# Substitutions in a minibinder against a Roadblock/LAMTOR2 domain protein

The target is a Roadblock/LAMTOR2 domain-containing protein from Panagrolaimidae nematodes. Its site combines an exposed strand edge, aromatic side chains on the adjoining sheet, and a flanking helical stretch and loop.

Target sequence: MGVGIHQALRRILHMNQDIHSILITDKDGVPVVTAGEAVRNIATLTSSYATALDQSSKLNLGTPKFWTFTYDAQQMVVFARPPFVVYIMAAPKANNGALCSLLDSHLKPILDECESIHRQVVGEVSV

Starting 64-residue binder: SPSRRLKLPLKIPDNITLTFEITDDTIKAKQTTEDETVEEEKPKNKKEYTFEFPGGLSVTIQFE

This is the structural model for those sequences.
């Protein structure tokens, strides 16, 4: 089950040369699956983003849905698809619209499968 | 409360710290590095905001 999800992520990377890595975490920033190049110190971001999501859910000031960071060495896209958060690291020249389309067309089936496995595991643990 | 405030500190790889401060009326972004702190504030009147900082950092935020 997890092997198929990992293979699907790797296929996305092979089809999209500008994408360096994809990381999927739960709402607390705990890694679920990853593919591609390791990103140094990514845990500081996943932890701080999890805190930000939790804080934003407690206030009615607007919920940030989608973040794009562009800097010299890379572009990074972060978004929530409950119960998961997705981090896409890409080349700085990567087309932002293409990255957003990736989320709608290719990642949704993968996230649905992650959720199916996550729900099954939670049920088995409670036995 | 008219002074409700949401602070969102994000730690980007490469030792970049961004703090976003969201109120009823404004959205502010603040970049802190070892050498400097830079900030920009915008009125809240859109669903998407882009902040550009020295050194080539750009951040775009979309709200629902």
């Amino acid at each position: 089950m997890g092997v198929g999800i990992h293979q699907a992520l790797r296929r996305i990377l092979h089809m999209n040369q500008d994408i360096h890595s994809i990381l999927i975490t739960d709402k607390d920033g705990v890694p679920v699956v990853t593919a591609g190049e390791a990103v140094r110190n990514i845990a500081t971001l996943t932890s701080s983003y999890a805190t930000a999501l939790d804080q934003s859910s407690k206030l009615n000031l607007g919920t940030p849905k989608f973040w794009t960071f562009t800097y010299d060495a890379q572009q990074m896209v972060v978004f929530a698809r409950p119960p998961f958060v997705v981090y896409i690291m890409a080349a700085p020249k990567a087309n932002n619209g293409a990255l957003c389309s990736l989320l709608d067309s290719h990642l949704k089936p993968i996230l649905d499968e992650c959720e199916s496995i996550h729900r099954q595991v939670v049920g088995e643990v409670s036995v | 409360s008219p002074s409700r405030r949401l602070k969102l500190p994000l730690k980007i790889p490469d030792n970049i710290t961004l703090t976003f401060e969201i109120t009823d009326d404004t959205i502010k972004a603040k970049q802190t590095t070892e050498d400097e702190t830079v900030e920009e504030e915008k009125p809240k009147n859109k669903k998407e905001y882009t902040f550009e900082f020295p050194g080539g950092l750009s951040v775009t935020i979309q709200f629902e």

All structures and binding outcomes here are predicted, not measured.

Initially, binder Ser58, Thr60 and Gln62 in strand 6 pair through their backbones with the target strand spanning Lys65 to Thr70. Binder strand 1 lays Leu6, Leu8, Leu10 and Ile12 along the target's helix and its aromatic Trp67, Phe69 and Tyr71. Binder Arg4 and Lys44 hydrogen-bond to the target's loop backbone at Asn60 and Leu61, respectively. Each trial modifies the current lead, and its substitutions carry forward only if the variant is superior.

## Trial 1: Leu6Ile/Pro9Val/Gln62Asn

Leu6Ile/Pro9Val/Gln62Asn is inferior to the starting design by the score. Binder Ile6 trades target Gln55 for Leu61, while Val9 and Asn62 reproduce the old contacts. Beta branching at position 6 may fit the helix less well, though that substitution is not isolated.

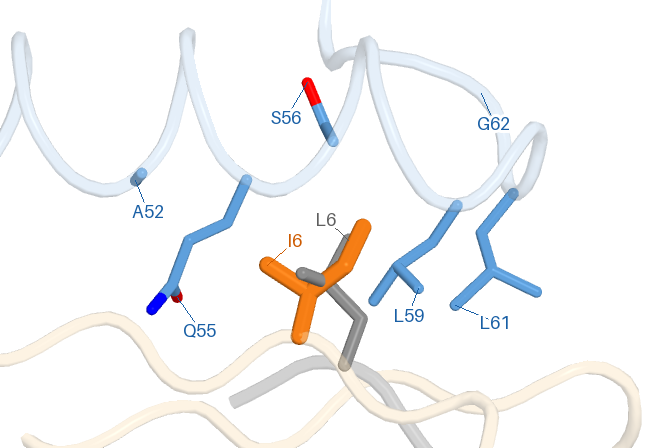
Leu6Ile, with the old side chain gray, the new one orange, and target residues including Gln55, Ser56 and Leu61 blue. The close-ups each come from a single predicted structure, whose polar contacts are dashed; a bond that most other predictions lack is treated as absent in the text.

## Trial 2: Leu6Tyr/Gln62Glu

Leu6Tyr/Gln62Glu scores about level with the current lead, which stays. Binder Tyr6 leaves target Leu59 and reaches Ala52 and Leu61. Binder Glu62 keeps its strand pairing but no longer rests against target Phe66, and binder Glu64 adds a backbone bond to target Thr63. These exchanges may cancel.

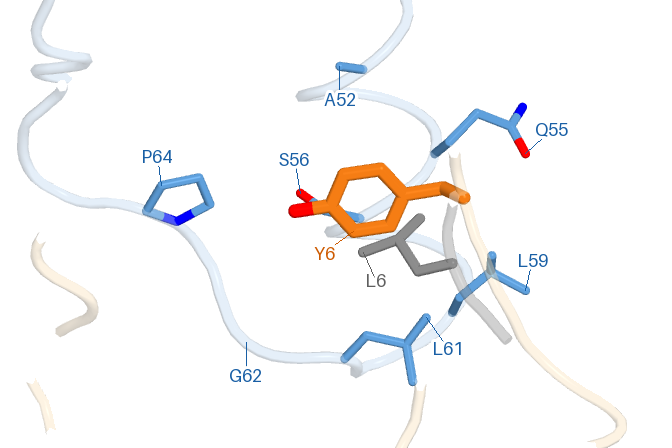
Leu6Tyr with target Ala52, Gln55, Leu59 and Leu61.

## Trial 3: Arg4Leu/Leu10Phe/Leu57Glu/Ser58Tyr

Arg4Leu/Leu10Phe/Leu57Glu/Ser58Tyr is a large predicted loss. The binder cannot be placed reliably, so only the old contacts offer clues. Leucine cannot make binder Arg4's bond to target Asn60, and glutamate puts charge where binder Leu57 covered target Tyr71.

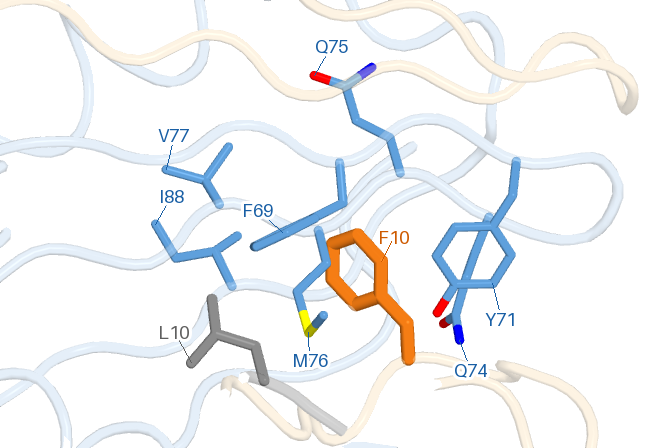
Leu10Phe, superposed on the earlier design's pose, with target Phe69, Tyr71 and Met76.

## Trial 4: Arg4Pro/Lys11Arg/Gln62Met

The calculation strongly disfavors Arg4Pro/Lys11Arg/Gln62Met. Binder Pro4 lets go of target Asn60 and Leu61, and binder Arg11 loses target Thr44 and Ser48. Since binder Met62 preserves the strand pairing, the likelier problem is loosening at both ends of strand 1.

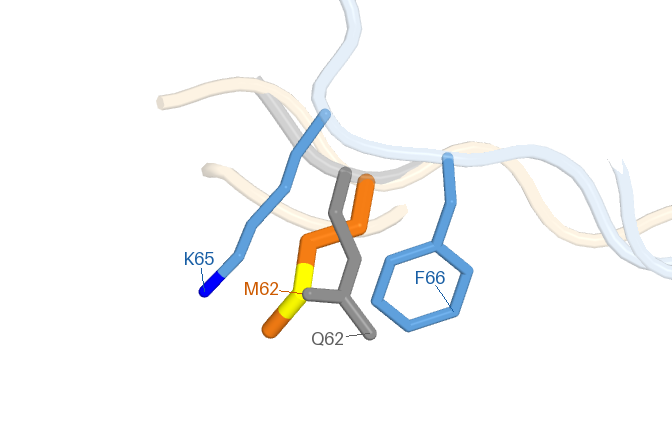
Gln62Met beside target Lys65 and Phe66.

## Trial 5: Thr23Phe/Asp24Phe

Thr23Phe/Asp24Phe is far inferior by the score. Both original binder loop residues only graze target Leu61. Phe23 finds no stable partner, while Phe24 settles against target Ala52, Gln55 and Trp67 in a shifted pose that costs binder Arg4 and Leu6 contacts. The new ring may compete with strand 1 for that patch.

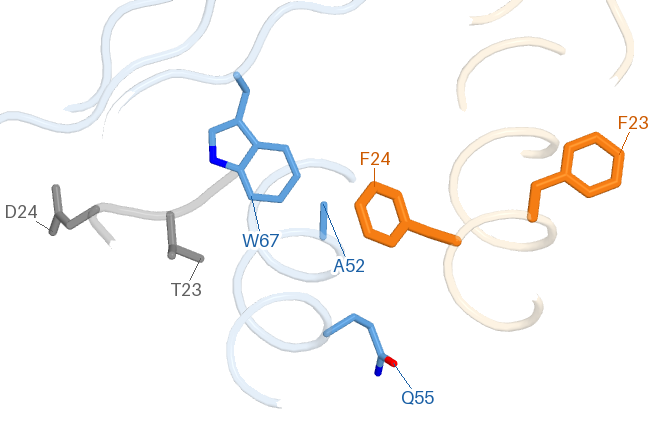
Thr23Phe/Asp24Phe with target Ala52, Gln55 and Trp67, the old binder superposed on the new pose.

## Trial 6: Leu6Lys/Leu10Val/Thr23Leu/Lys44Trp

Leu6Lys/Leu10Val/Thr23Leu/Lys44Trp brings a large predicted loss. No dependable pose emerges. Plausibly, binder Val10 is too short to fill leucine's place among target Tyr49, Trp67 and Phe69, and binder Trp44 cannot reproduce lysine's bond to the target loop.

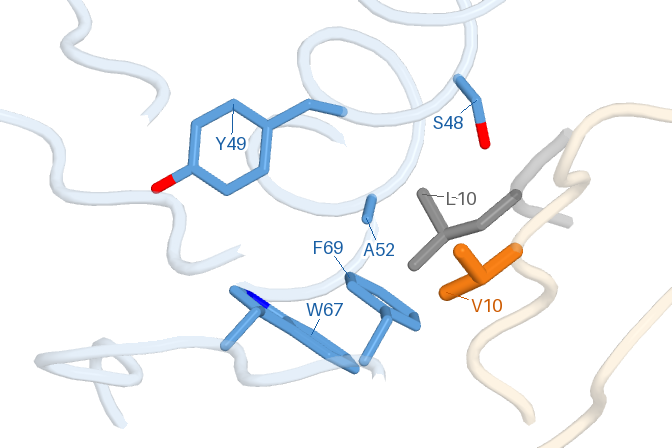
Leu10Val with target Tyr49, Trp67 and Phe69.

## Trial 7: Arg4Met/Pro9Asn/Val59Leu

Arg4Met/Pro9Asn/Val59Leu is heavily disfavored by the calculation. Binder Met4 lies against the target helix instead of bonding to the loop. Binder Asn9 gains a backbone bond to target Ser48, and binder Leu59 reaches target Trp67 as binder Leu10 loses it. The new contacts apparently fail to repay those surrendered.

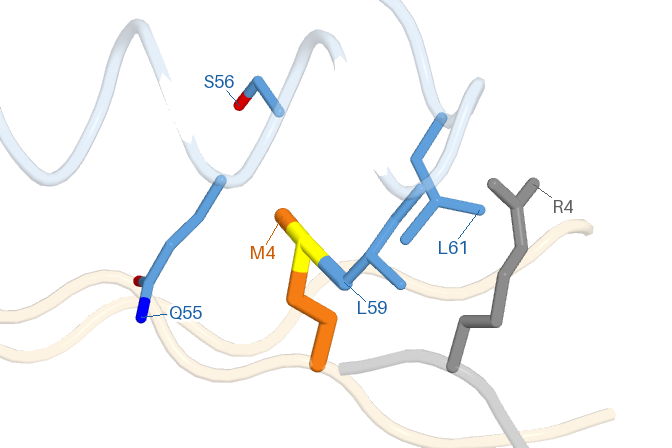
Arg4Met with target Gln55, Ser56 and Leu59, the old binder superposed on the new pose.

## Trial 8: Leu8Phe/Ile12Leu/Phe63Trp

Leu8Phe/Ile12Leu/Phe63Trp is a predicted gain and becomes the current lead. Binder Phe8 keeps target Ala52 and Trp67 as partners, and its broader ring may fill the space between them better. Binder Leu12 retains target Phe69 and exchanges Tyr71 and Met76 for Leu45, while binder Pro13 picks up target Met76 and binder Asp14 hydrogen-bonds to target Tyr71. Binder Trp63 stays over target Gly62 and Pro64. No single substitution can take the credit.

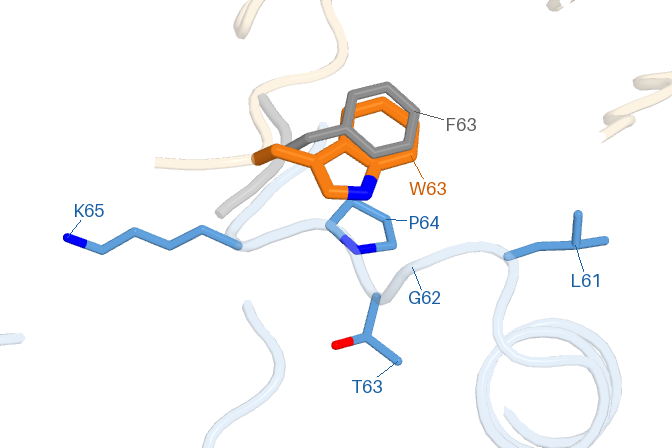
Phe63Trp with target Gly62, Thr63 and Pro64.

## Trial 9: Phe8Tyr/Phe20Ala

By the score, Phe8Tyr/Phe20Ala is far inferior. The binder's placement becomes uncertain. Both phenylalanines previously touched target Trp67, so removing one ring and adding a hydroxyl to the other may spoil a nonpolar cluster.

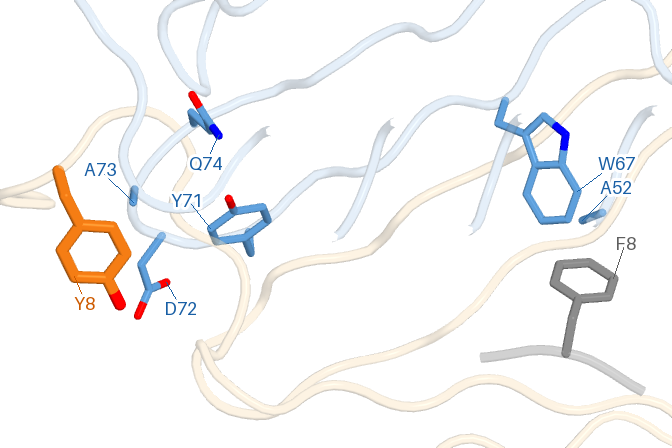
Phe8Tyr, superposed on the earlier design's pose, with target Ala52, Trp67 and Tyr71.

## Trial 10: Leu6Thr/Pro9Leu/Phe20Leu/Leu57Glu

Leu6Thr/Pro9Leu/Phe20Leu/Leu57Glu produces a large predicted loss. Binder Thr6 trades target Gln55 and Ser56 for Leu59, binder Glu57 leaves target Tyr71, and binder Arg4 loses its loop bonds. Binder Leu20 still meets target Trp67, and binder Leu9 remains peripheral. Polar replacements for the two packing leucines are a plausible cause.

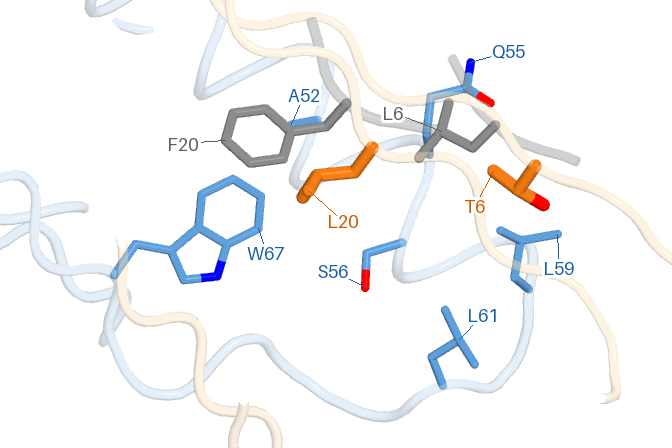
Leu6Thr/Phe20Leu with target Gln55, Ser56, Leu59 and Trp67.

## Trial 11: Leu10Met/Gln62Glu

The calculation favors Leu10Met/Gln62Glu, and both substitutions carry forward. Binder Met10 keeps target Ser48, Tyr49, Trp67 and Phe69, where its flexible, polarizable side chain may suit the rings. Binder Glu62 now lies against target Lys65, suggesting charge complementarity, and binder Glu64 gains contacts with target Thr63 and Lys65. Gln62Glu brought no net change alongside Leu6Tyr, so its own share is uncertain.

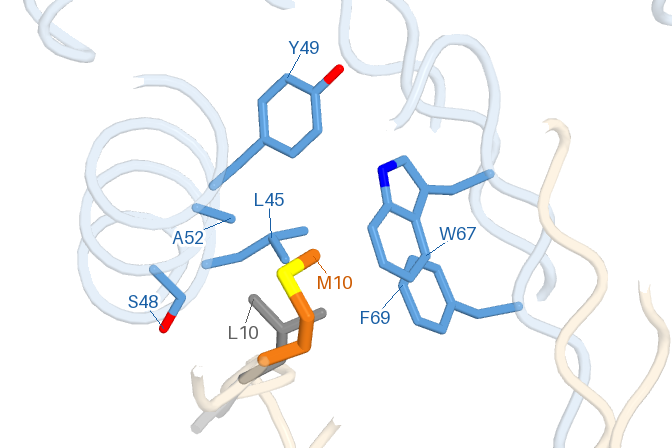
Leu10Met with target Ser48, Tyr49, Trp67 and Phe69.

## Trial 12: Pro9Lys/Met10Leu/Lys44Arg/Leu57Pro

Pro9Lys/Met10Leu/Lys44Arg/Leu57Pro leaves the score essentially unchanged and is not kept. Binder Lys9 stays marginal, Leu10 holds the same aromatic partners, and Arg44 preserves the bond to target Leu61. Binder Pro57 covers target Phe69 as well as Tyr71. Each position seems to keep its job.

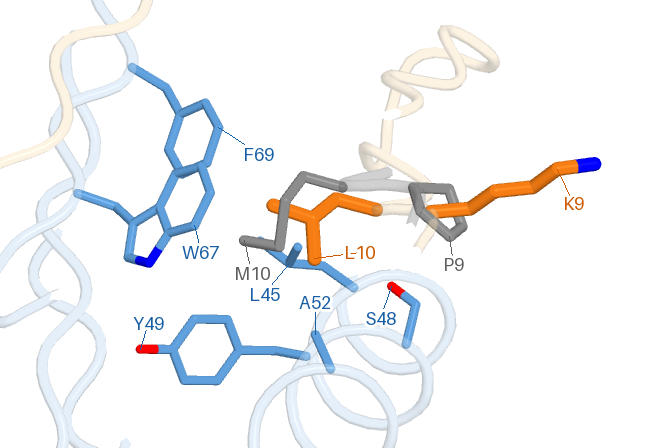
Pro9Lys/Met10Leu with target Ser48, Tyr49, Trp67 and Phe69.

## Trial 13: Lys11Ile/Leu12Val/Phe20Arg/Lys44Arg

Lys11Ile/Leu12Val/Phe20Arg/Lys44Arg is strongly disfavored by the calculation. The modelled complex is too uncertain to read. Suspects include binder Arg20, which puts charge where a ring met target Trp67, and binder Val12, which shortens the reach toward target Phe69 and Tyr71.

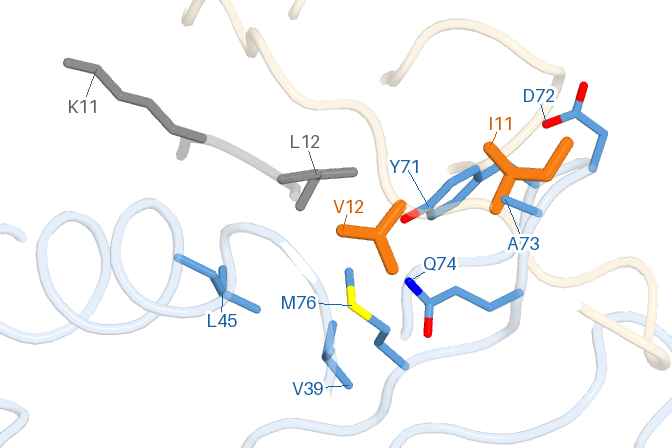
Lys11Ile/Leu12Val, superposed on the earlier design's pose, with target Val39, Leu45 and Tyr71.

## Trial 14: Arg4Ile/Leu6Tyr/Lys11Tyr

With Arg4Ile/Leu6Tyr/Lys11Tyr, the predicted loss is large. Binder Ile4 cannot make arginine's bonds to target Leu59 and Asn60. Binder Tyr11 loses the backbone bond to target Ser48, and binder Pro13 and Asp14 also shed contacts. Binder Tyr6 moves to target Ala52 and Leu61, but was tolerated earlier, which points toward the other two substitutions.

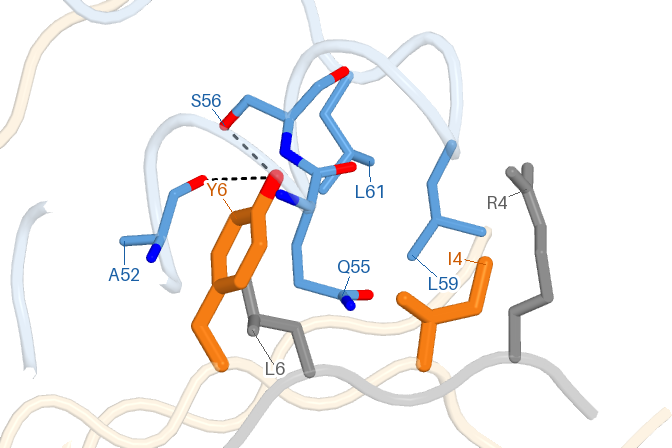
Arg4Ile/Leu6Tyr with target Ala52, Leu59 and Leu61, the old binder superposed on the new pose.

## Trial 15: Arg4Phe/Pro13Tyr/Leu18Arg/Ile22Glu

Arg4Phe/Pro13Tyr/Leu18Arg/Ile22Glu scores as far inferior. The pose shifts: binder Phe4 makes no loop bonds, Tyr13 leaves proline's patch on target Val39, Leu45 and Met76, and binder Met10 loses its aromatic partners. Binder Arg18 leaves target Phe69, while binder Glu22 meets target Arg40. Charging these two nonpolar strand 2 positions may also disturb the binder's fold.

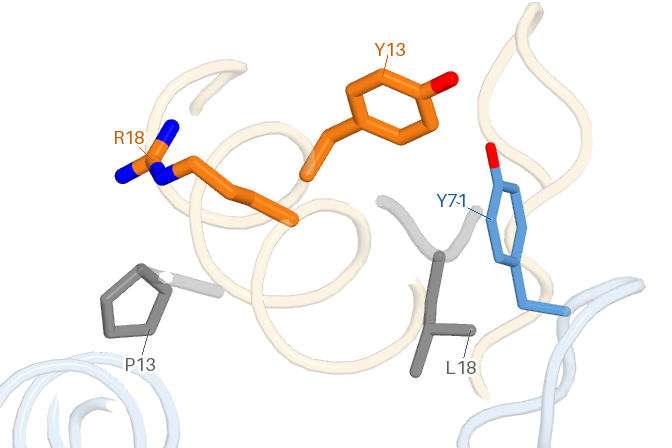
Pro13Tyr/Leu18Arg with target Tyr71, the old binder superposed on the new pose.

## Trial 16: Lys44Arg/Lys47Arg/Trp63Phe/Glu64Asn

Lys44Arg/Lys47Arg/Trp63Phe/Glu64Asn is superior by the score and becomes the current lead. Binder Asn64 adds a hydrogen bond to the backbone of target Thr63, a role suited to its amide. Binder Phe63 gives up tryptophan's bond to target Leu61 but still covers the loop, and binder Ile61 regains target Pro64. Binder Arg44 keeps lysine's bond, and Arg47 has no lasting contact. A closer fit to the loop may outweigh the packing lost by binder Glu62.

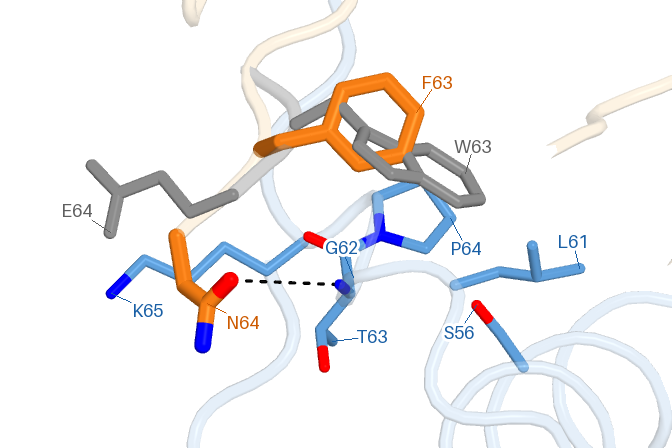
Trp63Phe/Glu64Asn with target Leu61, Thr63, Pro64 and Lys65.

## Trial 17: Arg44Leu/Ile61Leu

Arg44Leu/Ile61Leu is sharply disfavored by the calculation. Binder Leu44 touches target Leu61 but cannot hydrogen-bond through its side chain. The binder's new Leu61 keeps target Trp67 and loses Pro64, and binder Arg4 drops its bond to target Leu59. Together these suggest a poorer hold on the target loop.

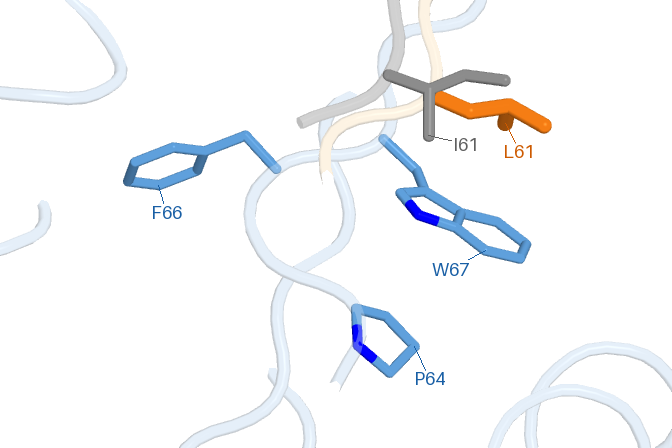
Ile61Leu with target Pro64, Phe66 and Trp67.

## The resulting design

The best design is that of trial 16. It is far superior to the start by the score, has a confidently predicted interface, and carries Leu8Phe/Leu10Met/Ile12Leu/Lys44Arg/Lys47Arg/Gln62Glu/Glu64Asn.

Final sequence: SPSRRLKFPMKLPDNITLTFEITDDTIKAKQTTEDETVEEEKPRNKREYTFEFPGGLSVTIEFN

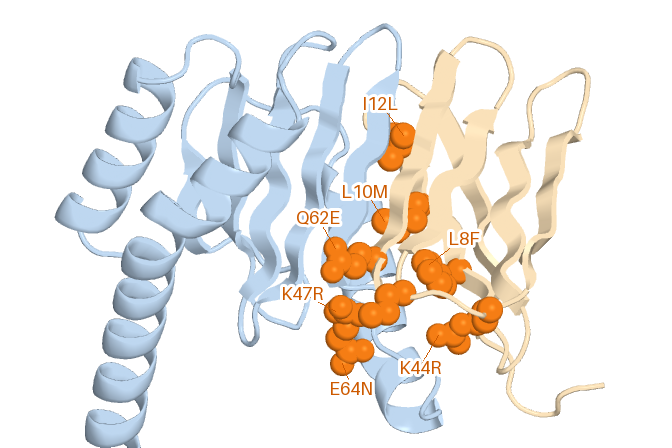
The whole final complex, with the target pale blue, the binder pale orange, and side chains that differ from the start as orange spheres.

## What this target wants from a binder

Because substitutions always came in groups, preferences at single positions are inferences. The predictions favor backbone pairing from binder positions 58, 60 and 62 to the target's strand edge, with nonpolar cover over its aromatic residues. Binder Phe8, Met10, Phe20, Val59 and Ile61 surround target Trp67, while binder Leu12, Leu18 and Leu57 cover target Phe69 and Tyr71. Leucine at binder position 10 and proline at 57 also appear acceptable. On the flanks, binder Leu6 and Lys11 follow the target helix, and binder Pro13 rests on target Val39 and Met76.

At the target loop, the predictions favor side chains that donate hydrogen bonds to backbone: arginine at binder position 4, lysine or arginine at 44, and asparagine at 64, with an aromatic ring at 63 over target Pro64.

They disfavor variants that replace binder Arg4, Lys11 or Phe20, make position 44 hydrophobic, put charge at packing positions 6, 18, 20 or 57, or add aromatic rings at 23 and 24.